User: A binder has to displace water from a surface where hydroxyls, charges and backbone groups lie among nonpolar side chains. What chemistry suits such a site on the small subunit of bacterial 3-isopropylmalate dehydratase?

The target sequence is: MTATPAVPSESTPISGRSWKLGHDIDTDQIIPSQYLVLGSLTQMATHCLETQRTDFAAQCQPGDIVVAGRNFGCGSSREQAPVVLKTLGVGAIVALGYARIFARNAINNALPVIVLPEAEDIPDGHRLSIVLAAGVLNDLDNGRTWKFEPITGLPGKILEAGGLINYLRAEQSA

The starting nanobody is: QVQLVESGGGLVQVGGSLRLSCVVSGSVSNIKFMGWYRQAPGKRREMVADIGMFGETEYAGSVKGRFTISRDNAKKTSYLQMNNVKPEDTGVYYCRLFASGDYWGQGTQVTVSS

Predicted structure:
Amino acid sequence: MTATPAVPSESTPISGRSWKLGHDIDTDQIIPSQYLVLGSLTQMATHCLETQRTDFAAQCQPGDIVVAGRNFGCGSSREQAPVVLKTLGVGAIVALGYARIFARNAINNALPVIVLPEAEDIPDGHRLSIVLAAGVLNDLDNGRTWKFEPITGLPGKILEAGGLINYLRAEQSA
Amino acid sequence: QVQLVESGGGLVQVGGSLRLSCVVSGSVSNIKFMGWYRQAPGKRREMVADIGMFGETEYAGSVKGRFTISRDNAKKTSYLQMNNVKPEDTGVYYCRLFASGDYWGQGTQVTVSS
């Protein structure tokens, strides 16, 4: 049983604190439309989730994990919504489910979206560790472990490439 | 106590170059983005350039292709390389840091002369 050398991007866990939200968080709640005129993603990002967690943009640290209920990212097909989350360093989203277009936009922008039926069991503020390839989510504060369906196929390749644009560039160079 | 110290400002001729630096001192981690803003006499402060934690950059249209922002995460420093400067680039340039808070430097004067 010889261990294969770990590929850093595949075997490196996503680690951060949970930011627990509710159900039906729409794209306007993620980034209100009034801020789309600011002209830069970094300026928009300072207002991310401000109506749900007032201090989210300032307190979120790289690797932190958004935990939500059903239908995350519903509403308009606002590509800025996953992008502002990624800009703040959100490592992944864990939810009961997603609006299909939001999930596609997140993957295309290298933001993992994880479907976990048990997402409501994850406490707010806990340290989580996610191994995407293994489909394992660990709560480091209470020792609980959950399994989820790994992101494979084309979406997985897009994530490994660092987003859709990077994936397409790599294909053209091959 | 986080402090941002700009340097590198001064007088520069039209078409010339300057390099601004912003050094972050104090205990700060997880710098999400650093940026440069400027304020010309009689005008509002405007964004010039931003750089995120993954190296992604954004520029005001008026400086795109002439200015380059960069950051050195180890030194907690951002740089603004200003090339082919124009009279409208005259103003006070402020460093901005967004992390656990939103921090601004004191500003450094850039004056473009003919």

Model: Each candidate is judged against the best design so far. All structures and outcomes here are computed predictions, untested by experiment. Edited residues are always the binder's, and numbering runs sequentially along each chain, not by an antibody scheme.

User: E56 in CDR2 only grazes target T87. Would E56->D make a poorer binder?

Model: No, it is predicted to be about as good, so E56 stays. D56 has no steady contact, and there is probably little to lose in this setting.

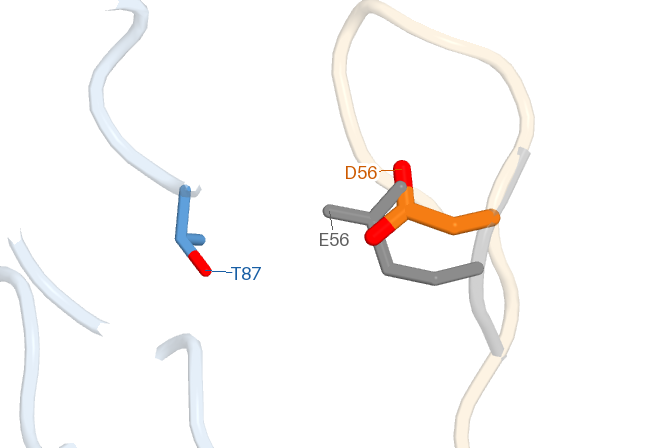
E56->D beside target T87, with the old side chain gray, the new one orange and target residues blue. Throughout, dashed lines are the polar contacts of just the one model drawn; some don't hold up in repeat predictions, and the text doesn't count them.

User: F98 in CDR3 rests against target T46 and A57. Should I prioritize F98->H?

Model: No, predicted binding falls sharply, and no reliable bound arrangement emerges. The smaller, more polar ring probably covers this patch poorly.

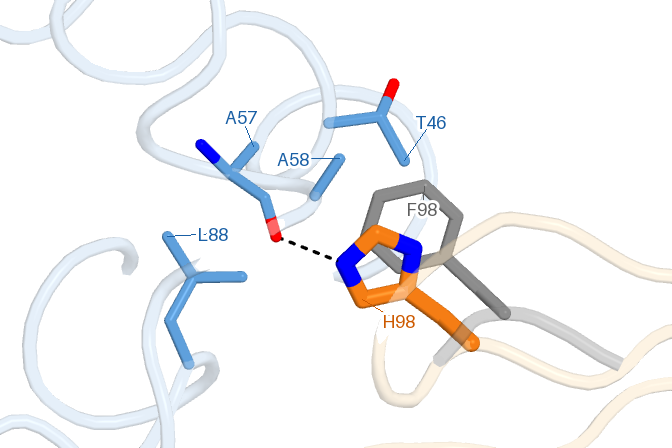
F98->H with target T46, A57, A58 and L88.

User: N30 in CDR1 hydrogen-bonds to target Q61 and touches P62, while S100 in CDR3 skims target A58 and Q59. Is N30->R + S100->Y predicted to bind more strongly?

Model: No, it appears comparable and is not kept. R30 retains target P62 but loses the hydrogen bond, Y100 makes only glancing contact, and binder F54 settles against target K86. Gains and losses may cancel.

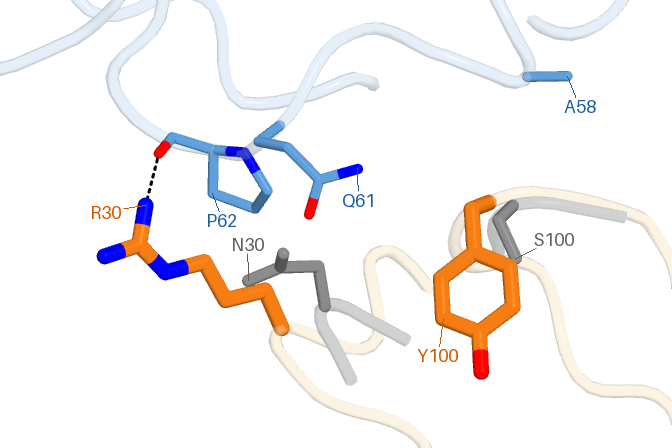
N30->R + S100->Y with target A58, Q61 and P62.

User: Take F98, on target T46 and A57, with the lightly engaged S100. Would you call F98->Y + S100->A stronger or weaker?

Model: Neither; predicted binding is comparable, so the design stays put. Y98 preserves the packing and hydrogen-bonds to the target backbone at A57 and A58, while A100 remains peripheral. The new bonds may only repay the cost of taking the hydroxyl out of water.

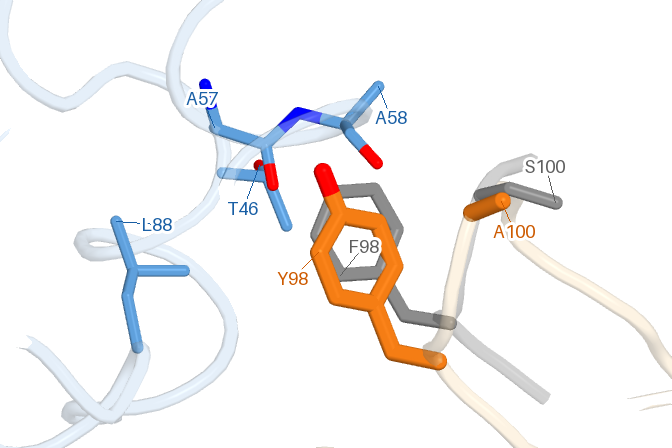
F98->Y + S100->A with target T46, A57, A58 and L88.

User: F33 in CDR1 lies against target T42, and F98 against T46 and A57. Does F33->L + F98->Q hurt or help?

Model: It hurts predicted binding badly, leaving no dependable fit. Losing two aromatic faces probably strips away packing, though their shares cannot be separated.

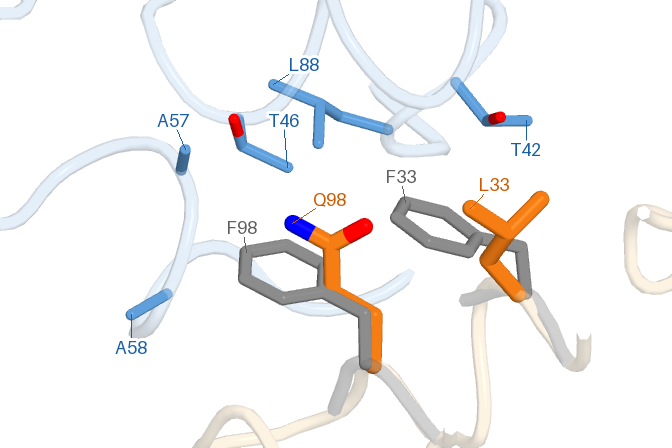
F33->L + F98->Q overlaid on the earlier pose, with target T42, T46 and A57.

User: Framework D50 touches and hydrogen-bonds to target T42. Does binding get worse or better with D50->Y?

Model: Far worse, the prediction says, with no clear placement. A bulky ring probably cannot reproduce the compact carboxylate's bond to threonine.

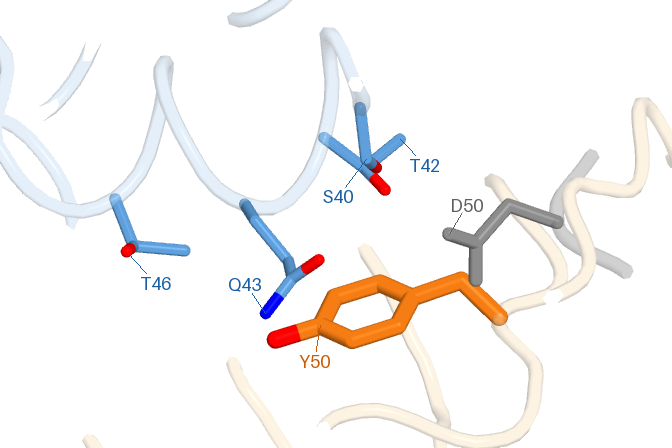
D50->Y with target S40, T42, Q43 and T46.

User: Suppose F98->Q + S100->Y replaces the ring on target T46 and A57 and the serine near A58. Is the binder poorer?

Model: Yes, it is predicted to be much poorer, and its position is uncertain. Y100 is tolerated alongside R30, so suspicion falls on losing the ring at 98.

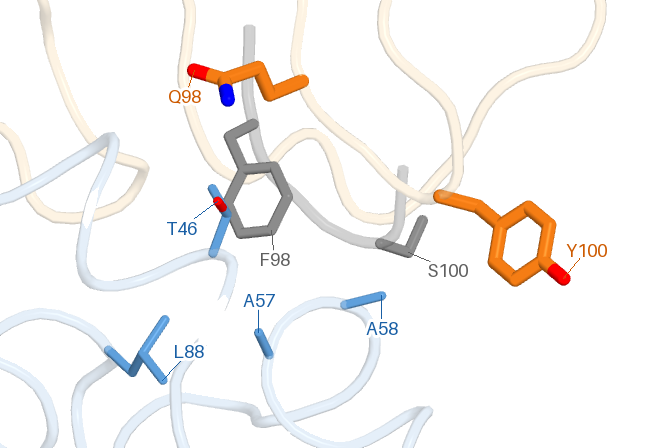
F98->Q + S100->Y with target T46, A57, A58 and L88.

User: F33 contacts target T42, and A99 in CDR3 brushes target A57 and A58. Is F33->N + A99->H worth prioritizing?

Model: No, computed binding drops steeply, with no trustworthy contacts. Lost aromatic packing, crowding by histidine, or both could be responsible.

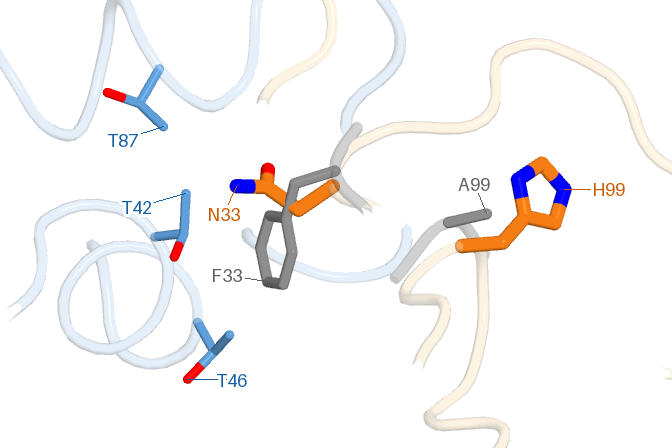
F33->N + A99->H overlaid on the earlier pose, with target T42, T46 and T87.

User: In CDR2, F54 grazes target K86, while E58 lies along target S40 and L41, hydrogen-bonding to the L41 backbone. Is F54->Y + E58->Q predicted to bind more strongly?

Model: No, it appears far weaker and finds no settled position. Neutral glutamine may accept the backbone bond less well, although the added hydroxyl at 54 could also matter.

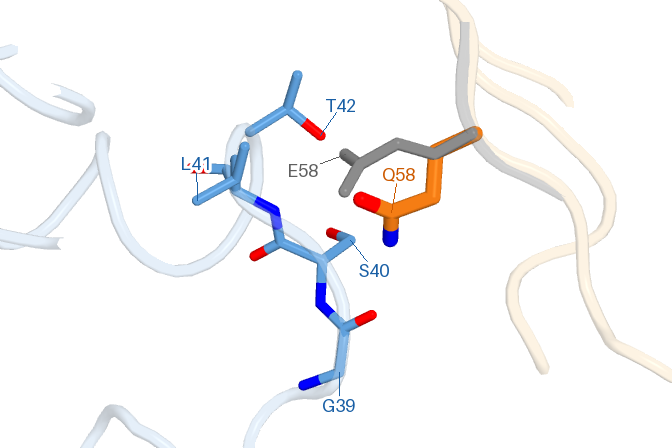
E58->Q overlaid on the earlier pose, with target S40 and L41.

User: With F54 still near target K86 and E58 bonded to L41, would F54->R + E58->G be stronger or weaker?

Model: Much weaker in the prediction, without a credible complex. Glycine removes the bonding side chain, and arginine may repel target K86. Either could account for it.

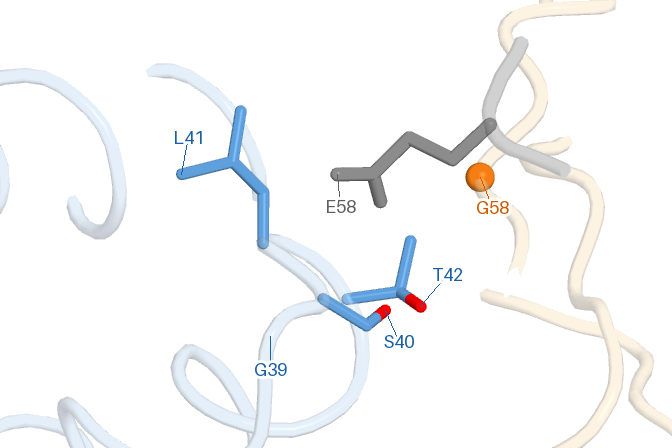
E58->G with target G39, S40, L41 and T42.

User: K32 in CDR1 hydrogen-bonds to the target backbone at A58 and C60 and leans on L88. A99 skims target A57 and A58. Say whether K32->M + A99->G hurts or helps.

Model: It hurts modelled binding greatly, and the contacts become uncertain. Methionine cannot donate lysine's bonds to carbonyl oxygens, and glycine may also loosen CDR3.

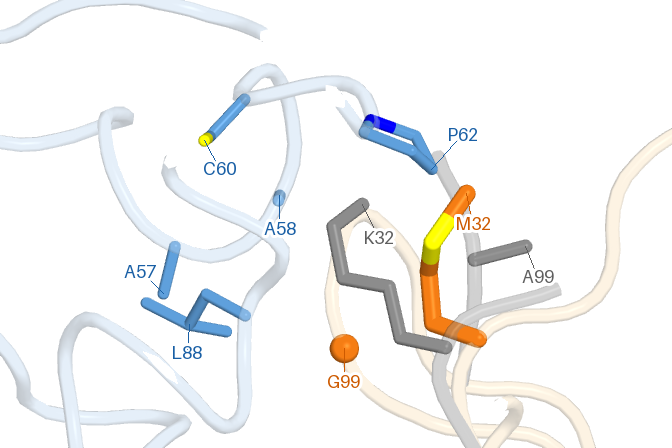
K32->M + A99->G overlaid on the earlier pose, with target A58, C60 and L88.

User: M53 in CDR2 nestles against target P62, L88 and G89, while A99 just reaches A57 and A58. Is binding worse or better with M53->Y + A99->R?

Model: It is expected to be far worse, with no convincing placement. Either larger side chain might crowd the interface, and this pair cannot show which.

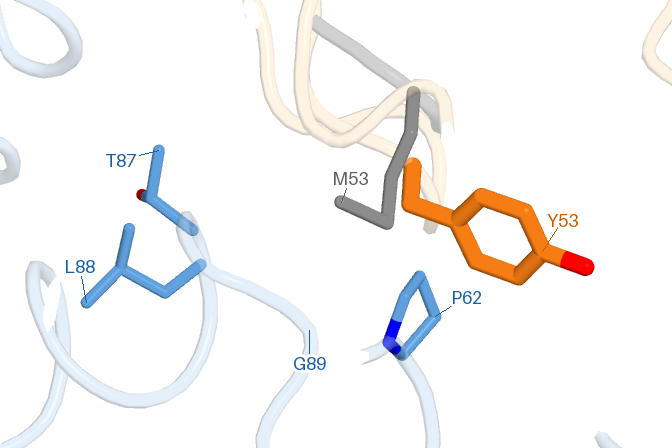
M53->Y with target P62, T87, L88 and G89.

User: G52 has no steady contact, and M53 sits on target P62, L88 and G89. Would G52->N + M53->Y make a poorer binder?

Model: No, a better one by prediction, and it becomes the best design so far. N52 brushes target K86 and T87, and Y53 rests on P62. Binder K32 also gains target P62, while F54 packs against target K86 and E56 forms a salt bridge with it.

CDR2 may be seated better, though neither edit earns sole credit. Since Y53 is acceptable here, the previous loss may reflect R99 or the absence of N52.

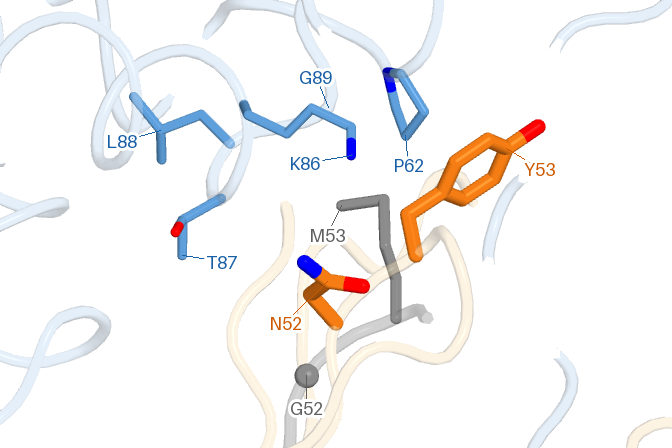
G52->N + M53->Y with target P62, K86 and T87.

User: In this design, I31 in CDR1 grazes target P62, and F33 spans target T42 and T87. Should I prioritize I31->L + F33->M?

Model: No, predicted binding falls heavily, with no reliable fit. Flexible methionine may be a poor substitute for a flat ring, though L31 could also disturb the loop.

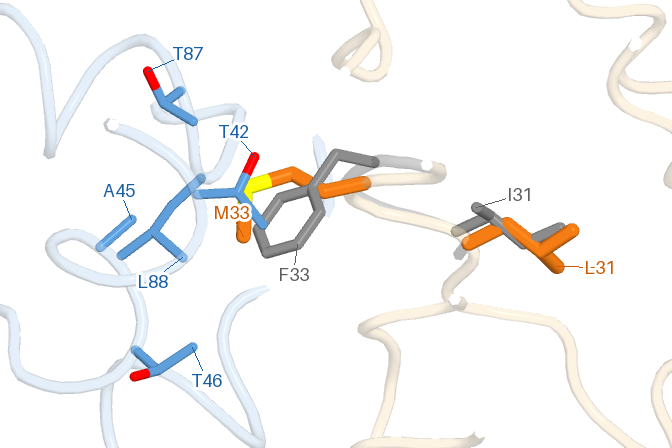
I31->L + F33->M with target T42, T46 and T87.

User: F33 touches target T42 and T87, and E56 pairs with target K86. Is F33->Y + E56->R predicted to bind more strongly?

Model: No, it appears much weaker and cannot be placed with confidence. Reversing the charge probably turns attraction to K86 into repulsion, and the hydroxyl at 33 may not fit.

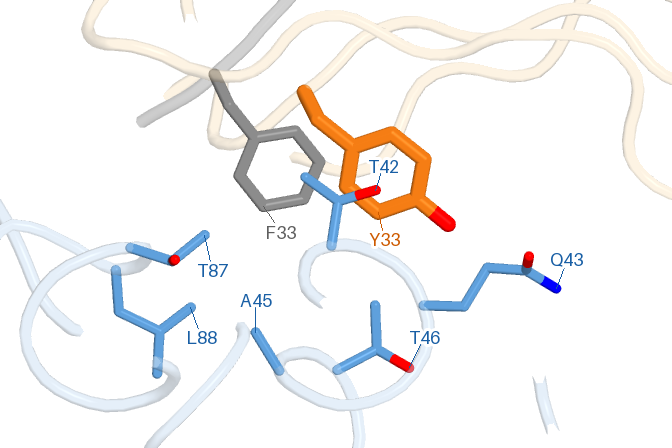
F33->Y with target T42, A45, T46 and T87.

User: Y53 rests on target P62, and S100 skims target A58. Would you call Y53->D + S100->T stronger or weaker?

Model: Far weaker as modelled, with no dependable contacts. Aspartate is probably a poor partner for proline's nonpolar ring, although T100 may contribute.

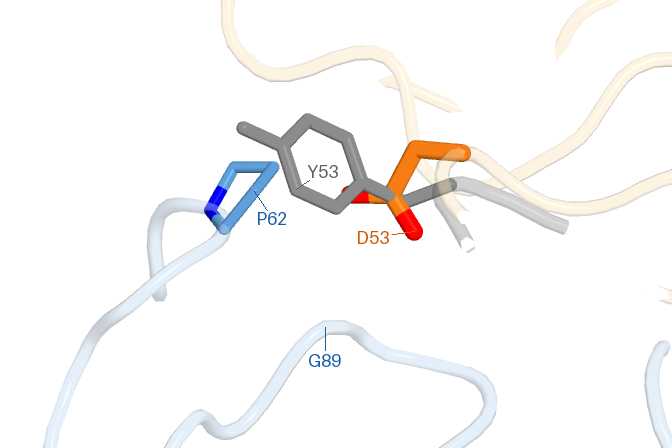
Y53->D overlaid on the earlier pose, with target P62 and G89.

User: A99 only brushes target A57 and A58. Does A99->I hurt or help?

Model: It helps predicted binding and is carried forward. I99 still makes only glancing contact, but binder S100 now presses on target A58, while N30 loses its packing against target Q61. The contacts do not clearly explain the gain; the branched side chain might steady CDR3.

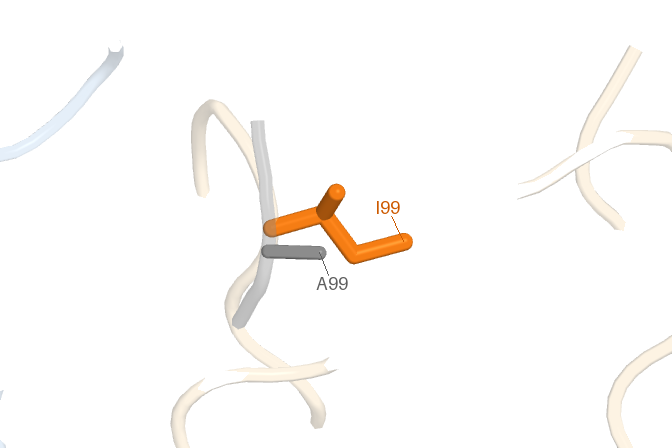
A99->I, with no target residue close enough to be drawn.

User: N30 touches target P62, and E56 forms the salt bridge with target K86. Does binding get worse or better with N30->Q + E56->D?

Model: Better, according to the prediction, and both edits are kept. Q30 and D56 hold the same partners, so the contacts leave the gain unexplained. A shorter acid might suit the salt bridge, which is absent when E56->D alone makes no difference, but Q30 could equally matter.

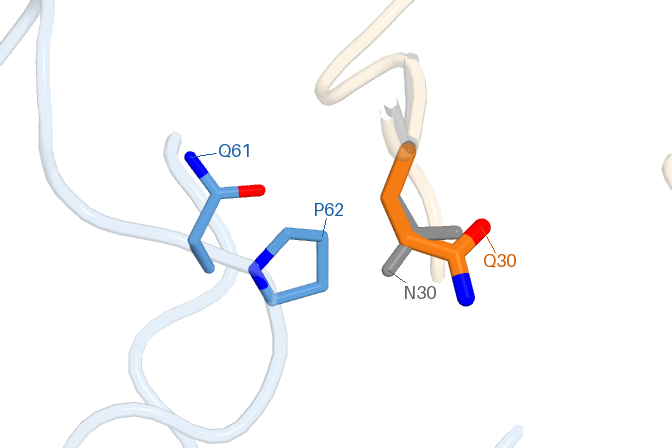
N30->Q with target Q61 and P62.

User: Which design is best overall?

Model: The one carrying N30->Q + G52->N + M53->Y + E56->D + A99->I. It is predicted to bind far better than the start, with a confidently modelled interface.

Its sequence is: QVQLVESGGGLVQVGGSLRLSCVVSGSVSQIKFMGWYRQAPGKRREMVADINYFGDTEYAGSVKGRFTISRDNAKKTSYLQMNNVKPEDTGVYYCRLFISGDYWGQGTQVTVSS

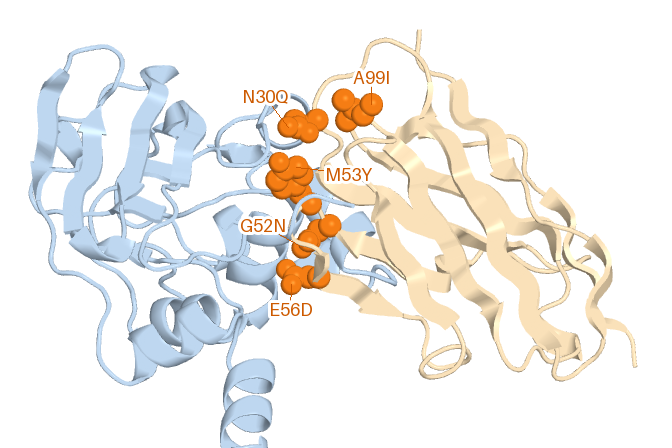
The final complex, with the target pale blue, the binder pale orange and side chains that differ from the start as orange spheres.

User: What does this target want from a binder?

Model: The predictions favor aromatic packing: binder F98, or tyrosine there, on target T46 and A57, F33 on target T42 and T87, Y53 on target P62, and F54 on target A6, K86, G89 and V90. They also favor matched polar groups: binder K32 bonding to the target backbone at A57, A58 and C60, D50 to target T42, E58 to the backbone of target L41, and an acid at 56 facing target K86. Isoleucine is favored at binder position 99, while 30 and 100 tolerate some variety.

The clearest things to avoid are histidine at 98 and tyrosine at 50. On the less certain evidence of paired edits, the predictions also disfavor glutamine at 98, replacing K32, F33 or E58, an acid at 53, and arginine at 56 or 99.